Side-chain changes in a minibinder against a bacterial PilZ domain-containing protein

The starting design was a helical minibinder of 69 residues, modelled against a bacterial PilZ domain-containing protein.

Target sequence: MNMDERRDFVRLKKRIKVMYKVIVDRFASTAVPPNITYTDTLSGNGMTFMSAKKIDEGVKLDITFEIEDGKKQGIDTAGVVLGSKQLDGGEHEIRVKFTDIDEPQKDRLARYVMREQVKTKKK

Starting binder: MSEKEKVKKVEEEIKRLIDEDAEDKIRNVDELIEKYGISEEGAENLRLLYNFYKGRKKRGVKEIVEEYQ

Here is the predicted structure of the unmutated complex.
Amino acid sequence: MNMDERRDFVRLKKRIKVMYKVIVDRFASTAVPPNITYTDTLSGNGMTFMSAKKIDEGVKLDITFEIEDGKKQGIDTAGVVLGSKQLDGGEHEIRVKFTDIDEPQKDRLARYVMREQVKTKKK
Amino acid sequence: MSEKEKVKKVEEEIKRLIDEDAEDKIRNVDELIEKYGISEEGAENLRLLYNFYKGRKKRGVKEIVEEYQ
């Protein structure tokens, strides 16, 4: 399948470990550790990942993940849930848009996604 | 000492390093991982945890523990 996608709309199907935590303003006094999950897709402006529980549209998240682009610094951003879809196995696929990714990290991510997409199509 | 106990000790050190707002040139997560002999999977999770808290601090997102909650 050939897709003519712009930099921010190229979606890489790849399993990448992600750490996230729901941002809660009013009642956020728990010492709950961040959640660990894996992406289904990743792009320059968002991701989908798997969750055992539904996460409602509009929920805000802190998100961190690492990409294999030769740099040790992780990518961190805030995000907002755009929606969720329950899958046959009972897990939920959560769609997230990044809302606070700085431009250097966004450039790193977009370039990584483009390069990895090319590798996947070559093999 | 079990892998879980080693990981917990390193997690506590990571949180302390972040809370102190210190740029520790001689301390980093990789040195702690080596010191405690953490497994490859544990090391991956601990590096991610460090990046998570460092990124929250960089963005100015405070720990979710408010004085009145």

The binder laid its third helix across the target's strands. Its Leu48, Leu49, Phe52 and Tyr53 covered a patch around target Met19, Pro34 and Thr64. At one end, binder Glu44 and Asn45 engaged target Lys17. At the other, binder Arg56, Lys58 and Arg59 met an acidic cluster of target Asp62, Asp76 and Asp102. All structures and shifts in binding described here came from computation, not experiment.

1. The first candidate combined p.Asn51Tyr and p.Val61His, for a large predicted gain. In helix 3, Asn51 had only grazed the target, whereas tyrosine lay against target Thr64 and Gly74; glycine leaves room for a ring. In the following loop, His61 reached target Ile23 and hydrogen-bonded to target Asp62, which the valine side chain could not do. Binder Arg47 also acquired a salt bridge to target Glu66. Any of these could have contributed, and both changes were kept.

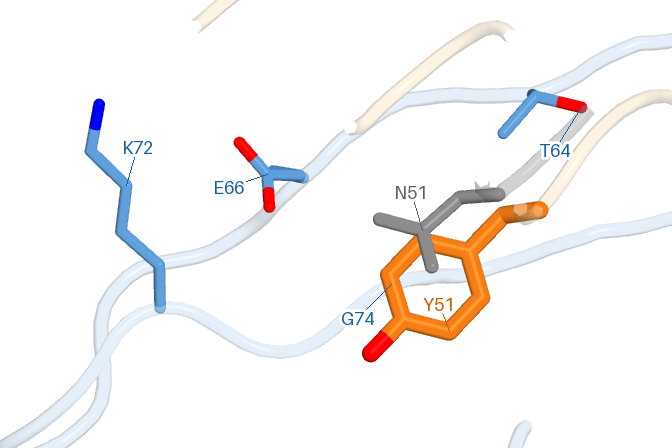
The change p.Asn51Tyr near target Thr64, Glu66, Lys72 and Gly74, with the old side chain gray, the new one orange and target residues blue. Each close-up shows one of several predicted models, with close polar atoms joined by dashes; the text counts only contacts that most of the models share.

2. With p.Asn45Thr and p.Arg47Phe, predicted affinity was far lower than for the best design so far. Asn45 had hydrogen-bonded to target Lys17, and Arg47 had paired with target Glu66. Threonine is shorter and phenylalanine uncharged, so both interactions may have gone, but the modelled complex was too uncertain to tell.

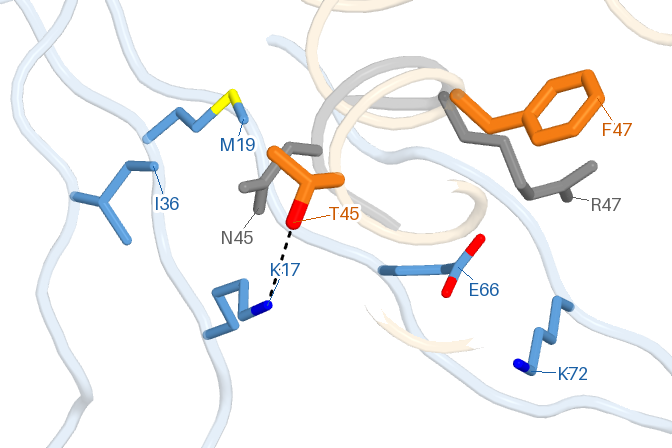
The changes p.Asn45Thr and p.Arg47Phe, with target Lys17, Ile36 and Glu66.

3. Pairing p.Arg47Met with p.Val65Asn was predicted to impair binding. Methionine kept much of arginine's length but not its charge, and only brushed target Glu66. In helix 4, Val65 had rested against the target's Ala28–Thr30 loop and made a backbone hydrogen bond to it; asparagine hardly reached that loop. Either loss could have been responsible.

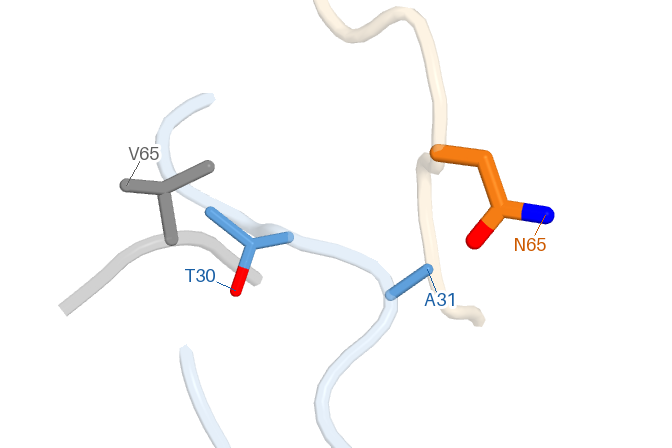
The change p.Val65Asn near target Thr30 and Ala31, with the old binder superimposed on the new pose.

4. Computed binding went down sharply with p.Arg47Thr and p.Tyr51Met. Threonine could not form the salt bridge to target Glu66. Met51 leaned toward that glutamate, leaving the target Thr64 and Gly74 surface that the tyrosine had covered. The candidate thus gave up both a charge pair and a broad, flat contact.

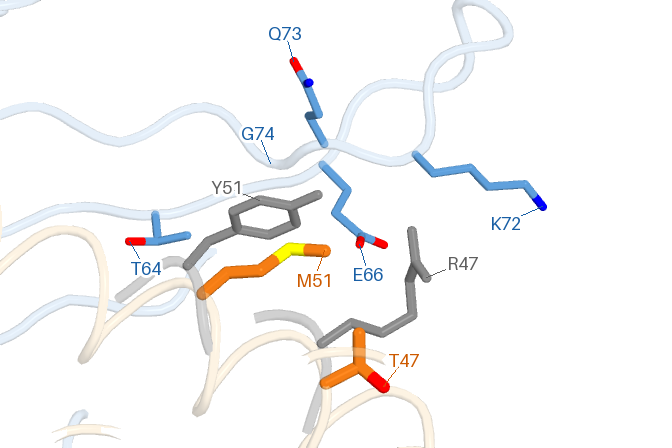
The changes p.Tyr51Met and p.Arg47Thr, with target Thr64, Glu66 and Gly74.

5. The changes p.Leu48Phe and p.Arg59Met brought a large predicted loss. Leu48 had nestled among target Lys17, Met19, Thr64 and Phe65, while Arg59 had formed salt bridges with target Asp62 and Asp76. No reliable placement emerged, so crowding by the ring and loss of the charge were only plausible explanations.

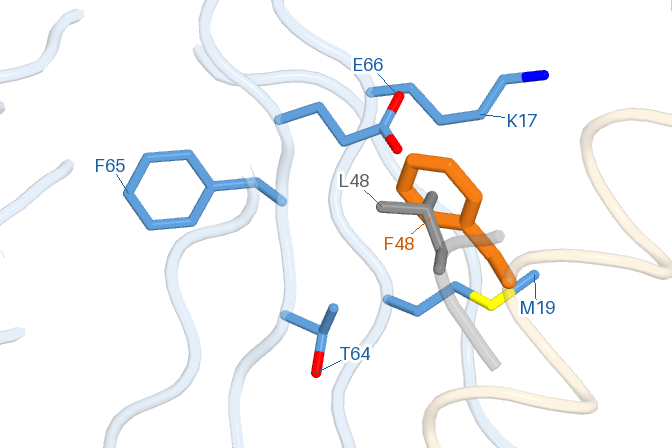
The change p.Leu48Phe among target Lys17, Met19, Thr64 and Phe65.

6. Together, p.Arg59Tyr and p.Ile64Trp were predicted to be very harmful. Tyrosine could not supply the positive charge that Arg59 had offered the target's aspartates. Tryptophan added bulk in helix 4, where Ile64 had met the target's Val24–Arg26 stretch. The binder's position became too doubtful to read new contacts.

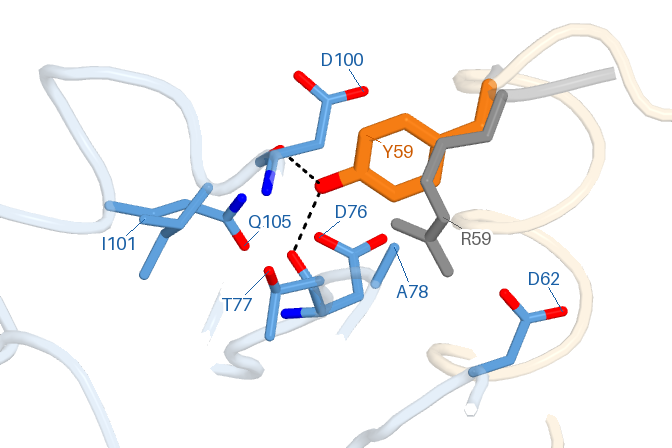
The change p.Arg59Tyr beside target Asp62, Asp76 and Asp100.

7. This candidate joined p.Arg59Tyr to p.Glu67Ala, and predicted affinity was much lower, again without a dependable model. In helix 4, Glu67 had paired with target Arg26, which alanine cannot do. The repeated tyrosine cast suspicion on position 59, though neither candidate tested it alone.

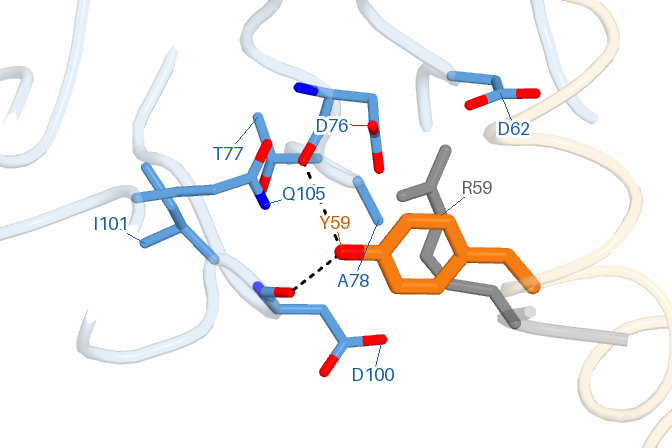
The change p.Arg59Tyr, with target Asp62, Asp76, Thr77 and Ala78.

8. For p.Arg59Lys with p.Glu66Arg, the outcome was a large predicted loss, with no trustworthy pose. Lysine kept the charge at 59 but lacks arginine's broad guanidinium group, which can span neighbouring carboxylates. Charge alone may therefore have been insufficient. However, the charge reversal at binder Glu66, which had touched target Val24, could also have been the cause.

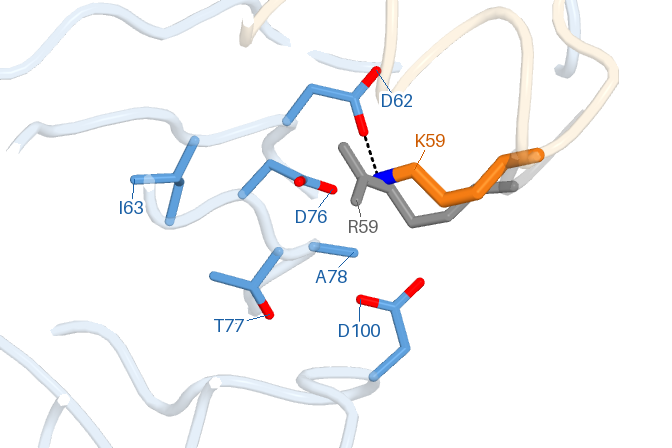
The change p.Arg59Lys near target Asp62, Asp76 and Asp100.

9. Introducing p.Arg47Ser and p.Glu63Phe was predicted to impair binding severely. Ser47 hydrogen-bonded to target Glu66, but that was probably a poor substitute for a salt bridge. In helix 4, Glu63 had paired with target Lys21 and touched target Ser29, whereas phenylalanine merely skimmed target Ala28. Binder His61 also lost its packing against target Asp62.

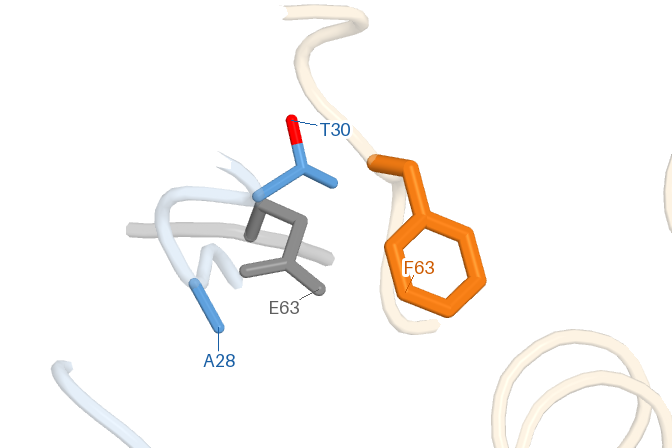
The change p.Glu63Phe near target Ala28 and Thr30, with the old binder overlaid on the new pose.

10. Computed binding went up with p.Ile33Leu and p.Arg56Ala. Position 33, in helix 2, stayed clear of the target with either residue. Alanine at 56 surrendered a salt bridge to target Asp62, so the contacts did not readily explain the gain. That arginine may have been redundant, since binder Arg59 and His61 already engaged Asp62, and in the starting design it had sat near the positively charged target Lys21. Binder Leu48 also traded its packing against target Thr64 for a backbone hydrogen bond. Both changes were carried forward.

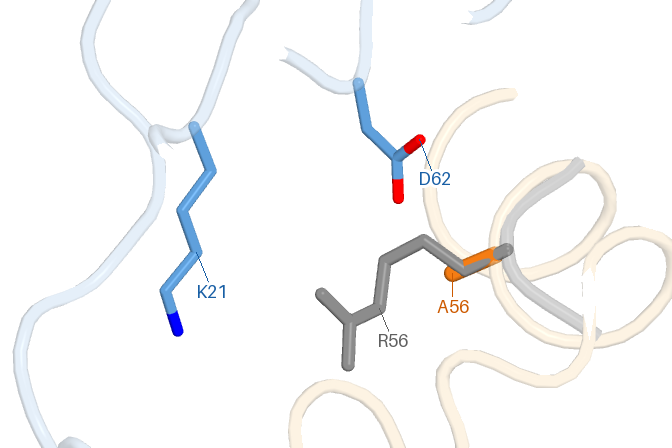
The change p.Arg56Ala beside target Lys21 and Asp62.

11. The combination of p.Lys58Phe and p.Arg59Leu gave a large predicted loss against this updated design. Lys58 had paired with target Asp76 and Asp102, and Arg59 with target Asp62 and Asp76. No convincing complex was obtained, presumably because hydrophobic side chains offered nothing to carboxylates that favor water or positive partners.

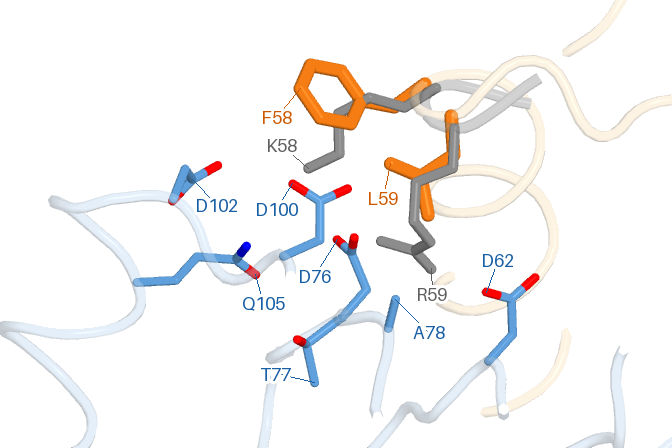
The changes p.Arg59Leu and p.Lys58Phe near target Asp62, Asp76 and Asp102, with the variant placed on the earlier design's pose.

12. With p.Arg47His and p.Glu63Leu, computed binding fell steeply. Histidine, shorter and usually neutral, scarcely reached target Glu66. Leu63 settled against target Lys21 and Ala28, making more contact than the glutamate had by this stage, but the pair still lost. Binder Leu48's backbone hydrogen bond disappeared too. The missing Arg47 salt bridge was a recurring suspect.

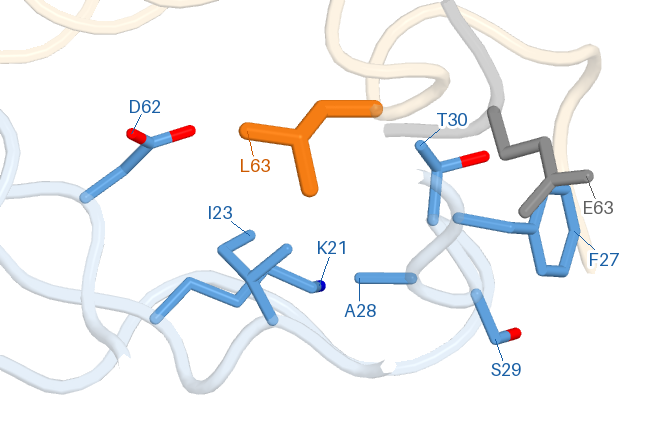
The change p.Glu63Leu, with target Lys21, Phe27, Ala28 and Ser29.

13. The candidate carrying p.Leu48Gln and p.Tyr68Phe had far lower predicted affinity. Position 68 made no lasting contact in either form. Gln48 hydrogen-bonded to the backbone of target Thr64 and still touched target Met19, but let go of target Lys17 and Phe65. Binder Tyr51 lost its contacts as well. A polar amide probably suited this sheltered spot less well than leucine.

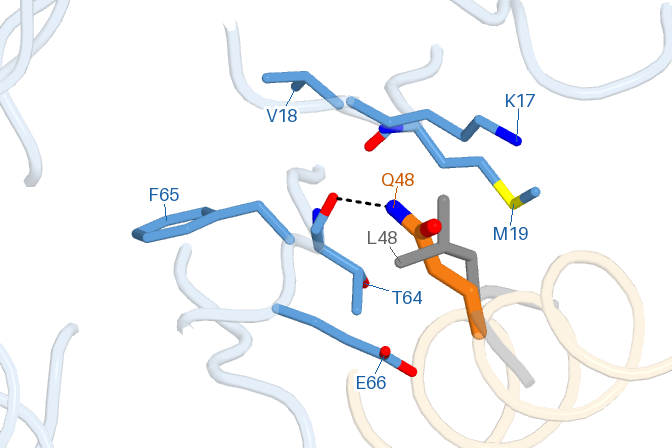
The change p.Leu48Gln among target Lys17, Met19, Thr64 and Phe65.

14. The reversion p.Tyr51Asn, together with p.Phe52Leu, was predicted to be harmful. Asn51 touched target Thr64 but no longer covered target Gly74. Leu52 kept the phenylalanine's neighbours and added target Ile63, yet binder Arg59 lost its salt bridge to target Asp62. Smaller side chains may have filled the surface less completely, even while touching much the same residues.

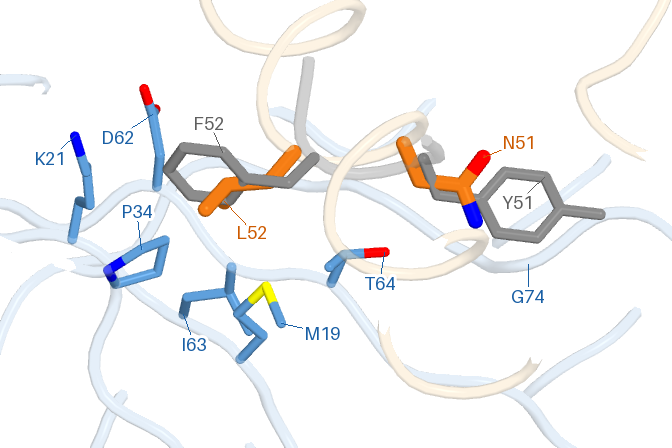
The changes p.Phe52Leu and p.Tyr51Asn, with target Met19, Pro34, Thr64 and Gly74.

15. A predicted gain followed p.Lys25Arg and p.Ile38Val. Both were conservative changes in binder loops, and neither position engaged the target before or after. Elsewhere, binder Glu44 rested against target Lys17, and binder Leu48 returned to packing against target Thr64 in place of its hydrogen bond. These small shifts did not clearly explain the result. The candidate became the best design so far.

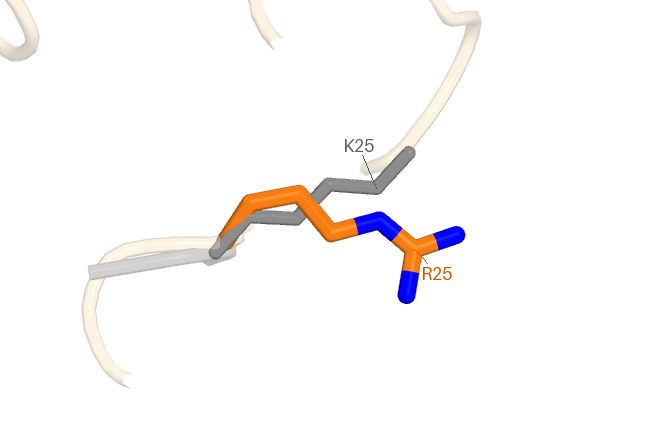
The change p.Lys25Arg, with no target residue near enough to be drawn.

16. The pair p.Lys62Arg and p.Glu67Gln was predicted to be harmless, with no real benefit. In helix 4, position 62 stayed off the target. Glu67, by now paired with target Lys21, became a glutamine lying against target Ala31. That salt bridge appeared dispensable in this combination, but neither change was kept.

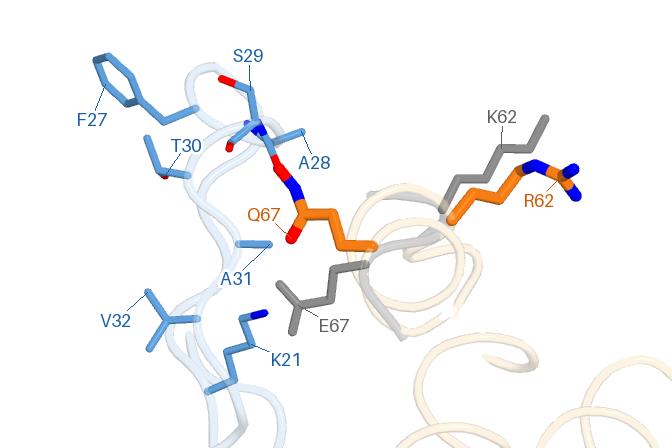
The changes p.Glu67Gln and p.Lys62Arg, with target Lys21, Phe27 and Ala31.

17. Computed binding dropped heavily with p.Glu44Arg and p.Glu63Thr. Glu44 had formed a salt bridge with target Lys17, and arginine put a like charge beside that lysine. Position 63 made only glancing contact before and after, so repulsion at 44 seemed the likelier cause. Binder Tyr53 also slipped off target Pro34.

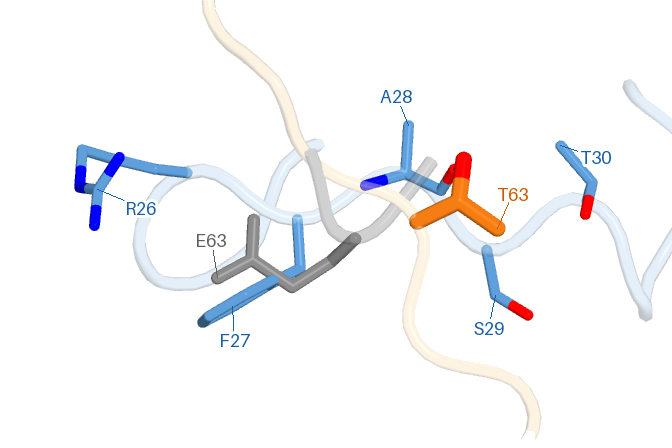
The change p.Glu63Thr beside the target's Arg26–Thr30 stretch.

18. Combining p.Glu67Gln with p.Gln69Ala gave a predicted loss. Gln67 gave up the salt bridge to target Lys21 and this time found no replacement contact, while terminal position 69 remained free. Binder Leu49 took over from Tyr53 at target Pro34. Since the same glutamine was tolerated in candidate 16, the lost salt bridge was not a sufficient explanation.

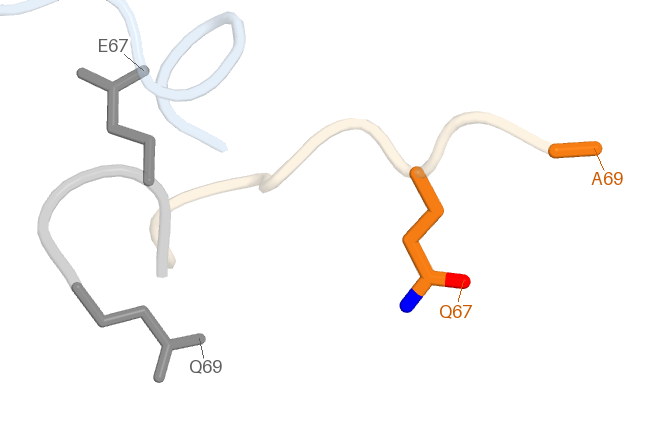
The changes p.Glu67Gln and p.Gln69Ala, with the old binder overlaid on the new pose and no target residue within drawing range.

19. The changes p.Leu49Met and p.Phe52Tyr were predicted to impair binding greatly. Met49 touched target Met19 as leucine had. Tyr52, however, lost target Met19, Tyr20 and Pro34, keeping only Lys21, Asp62 and Thr64, and binder Tyr53 left Pro34 too. The added hydroxyl may have pushed the ring off the hydrophobic part of the patch.

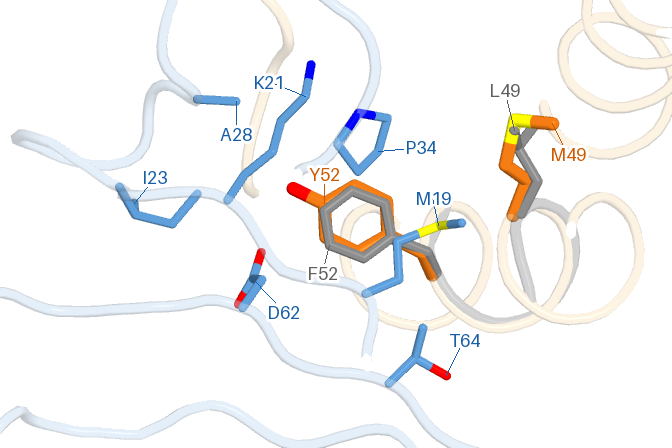
The changes p.Phe52Tyr and p.Leu49Met, with target Met19, Lys21, Pro34, Asp62 and Thr64.

The best design overall was candidate 15, which carried p.Lys25Arg, p.Ile33Leu, p.Ile38Val, p.Asn51Tyr, p.Arg56Ala and p.Val61His. Its interface was modelled with confidence, and its predicted affinity was far higher than the starting design's.

Final binder: MSEKEKVKKVEEEIKRLIDEDAEDRIRNVDELLEKYGVSEEGAENLRLLYYFYKGAKKRGHKEIVEEYQ

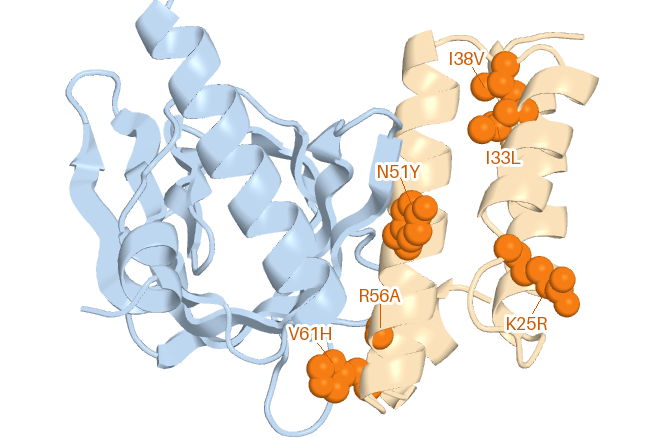
The whole final complex, with the target pale blue, the binder pale orange and the side chains that differ from the start as orange spheres.

Because changes came in pairs, preferences at single positions remained inferences. The predictions favored a hydrophobic centre on helix 3, with binder Leu48, Leu49, Phe52 and Tyr53 over the target's Met19, Pro34 and Thr64 patch, and Tyr51 covering target Gly74. Around it they favored matched polar partners: binder Glu44 and Asn45 for target Lys17, Arg47 for target Glu66, and Lys58, Arg59 and His61 for the target's acidic cluster. A small residue sufficed at binder position 56, and helix 4 contacts shifted too much to support firm rules.

The predictions argued against replacing binder Arg47 or Arg59, even with lysine at 59, and against a positive charge facing target Lys17. They also disfavored hydrophobic residues facing the aspartates, smaller or more flexible replacements for Tyr51, and added polarity or altered size at binder positions 48 and 52.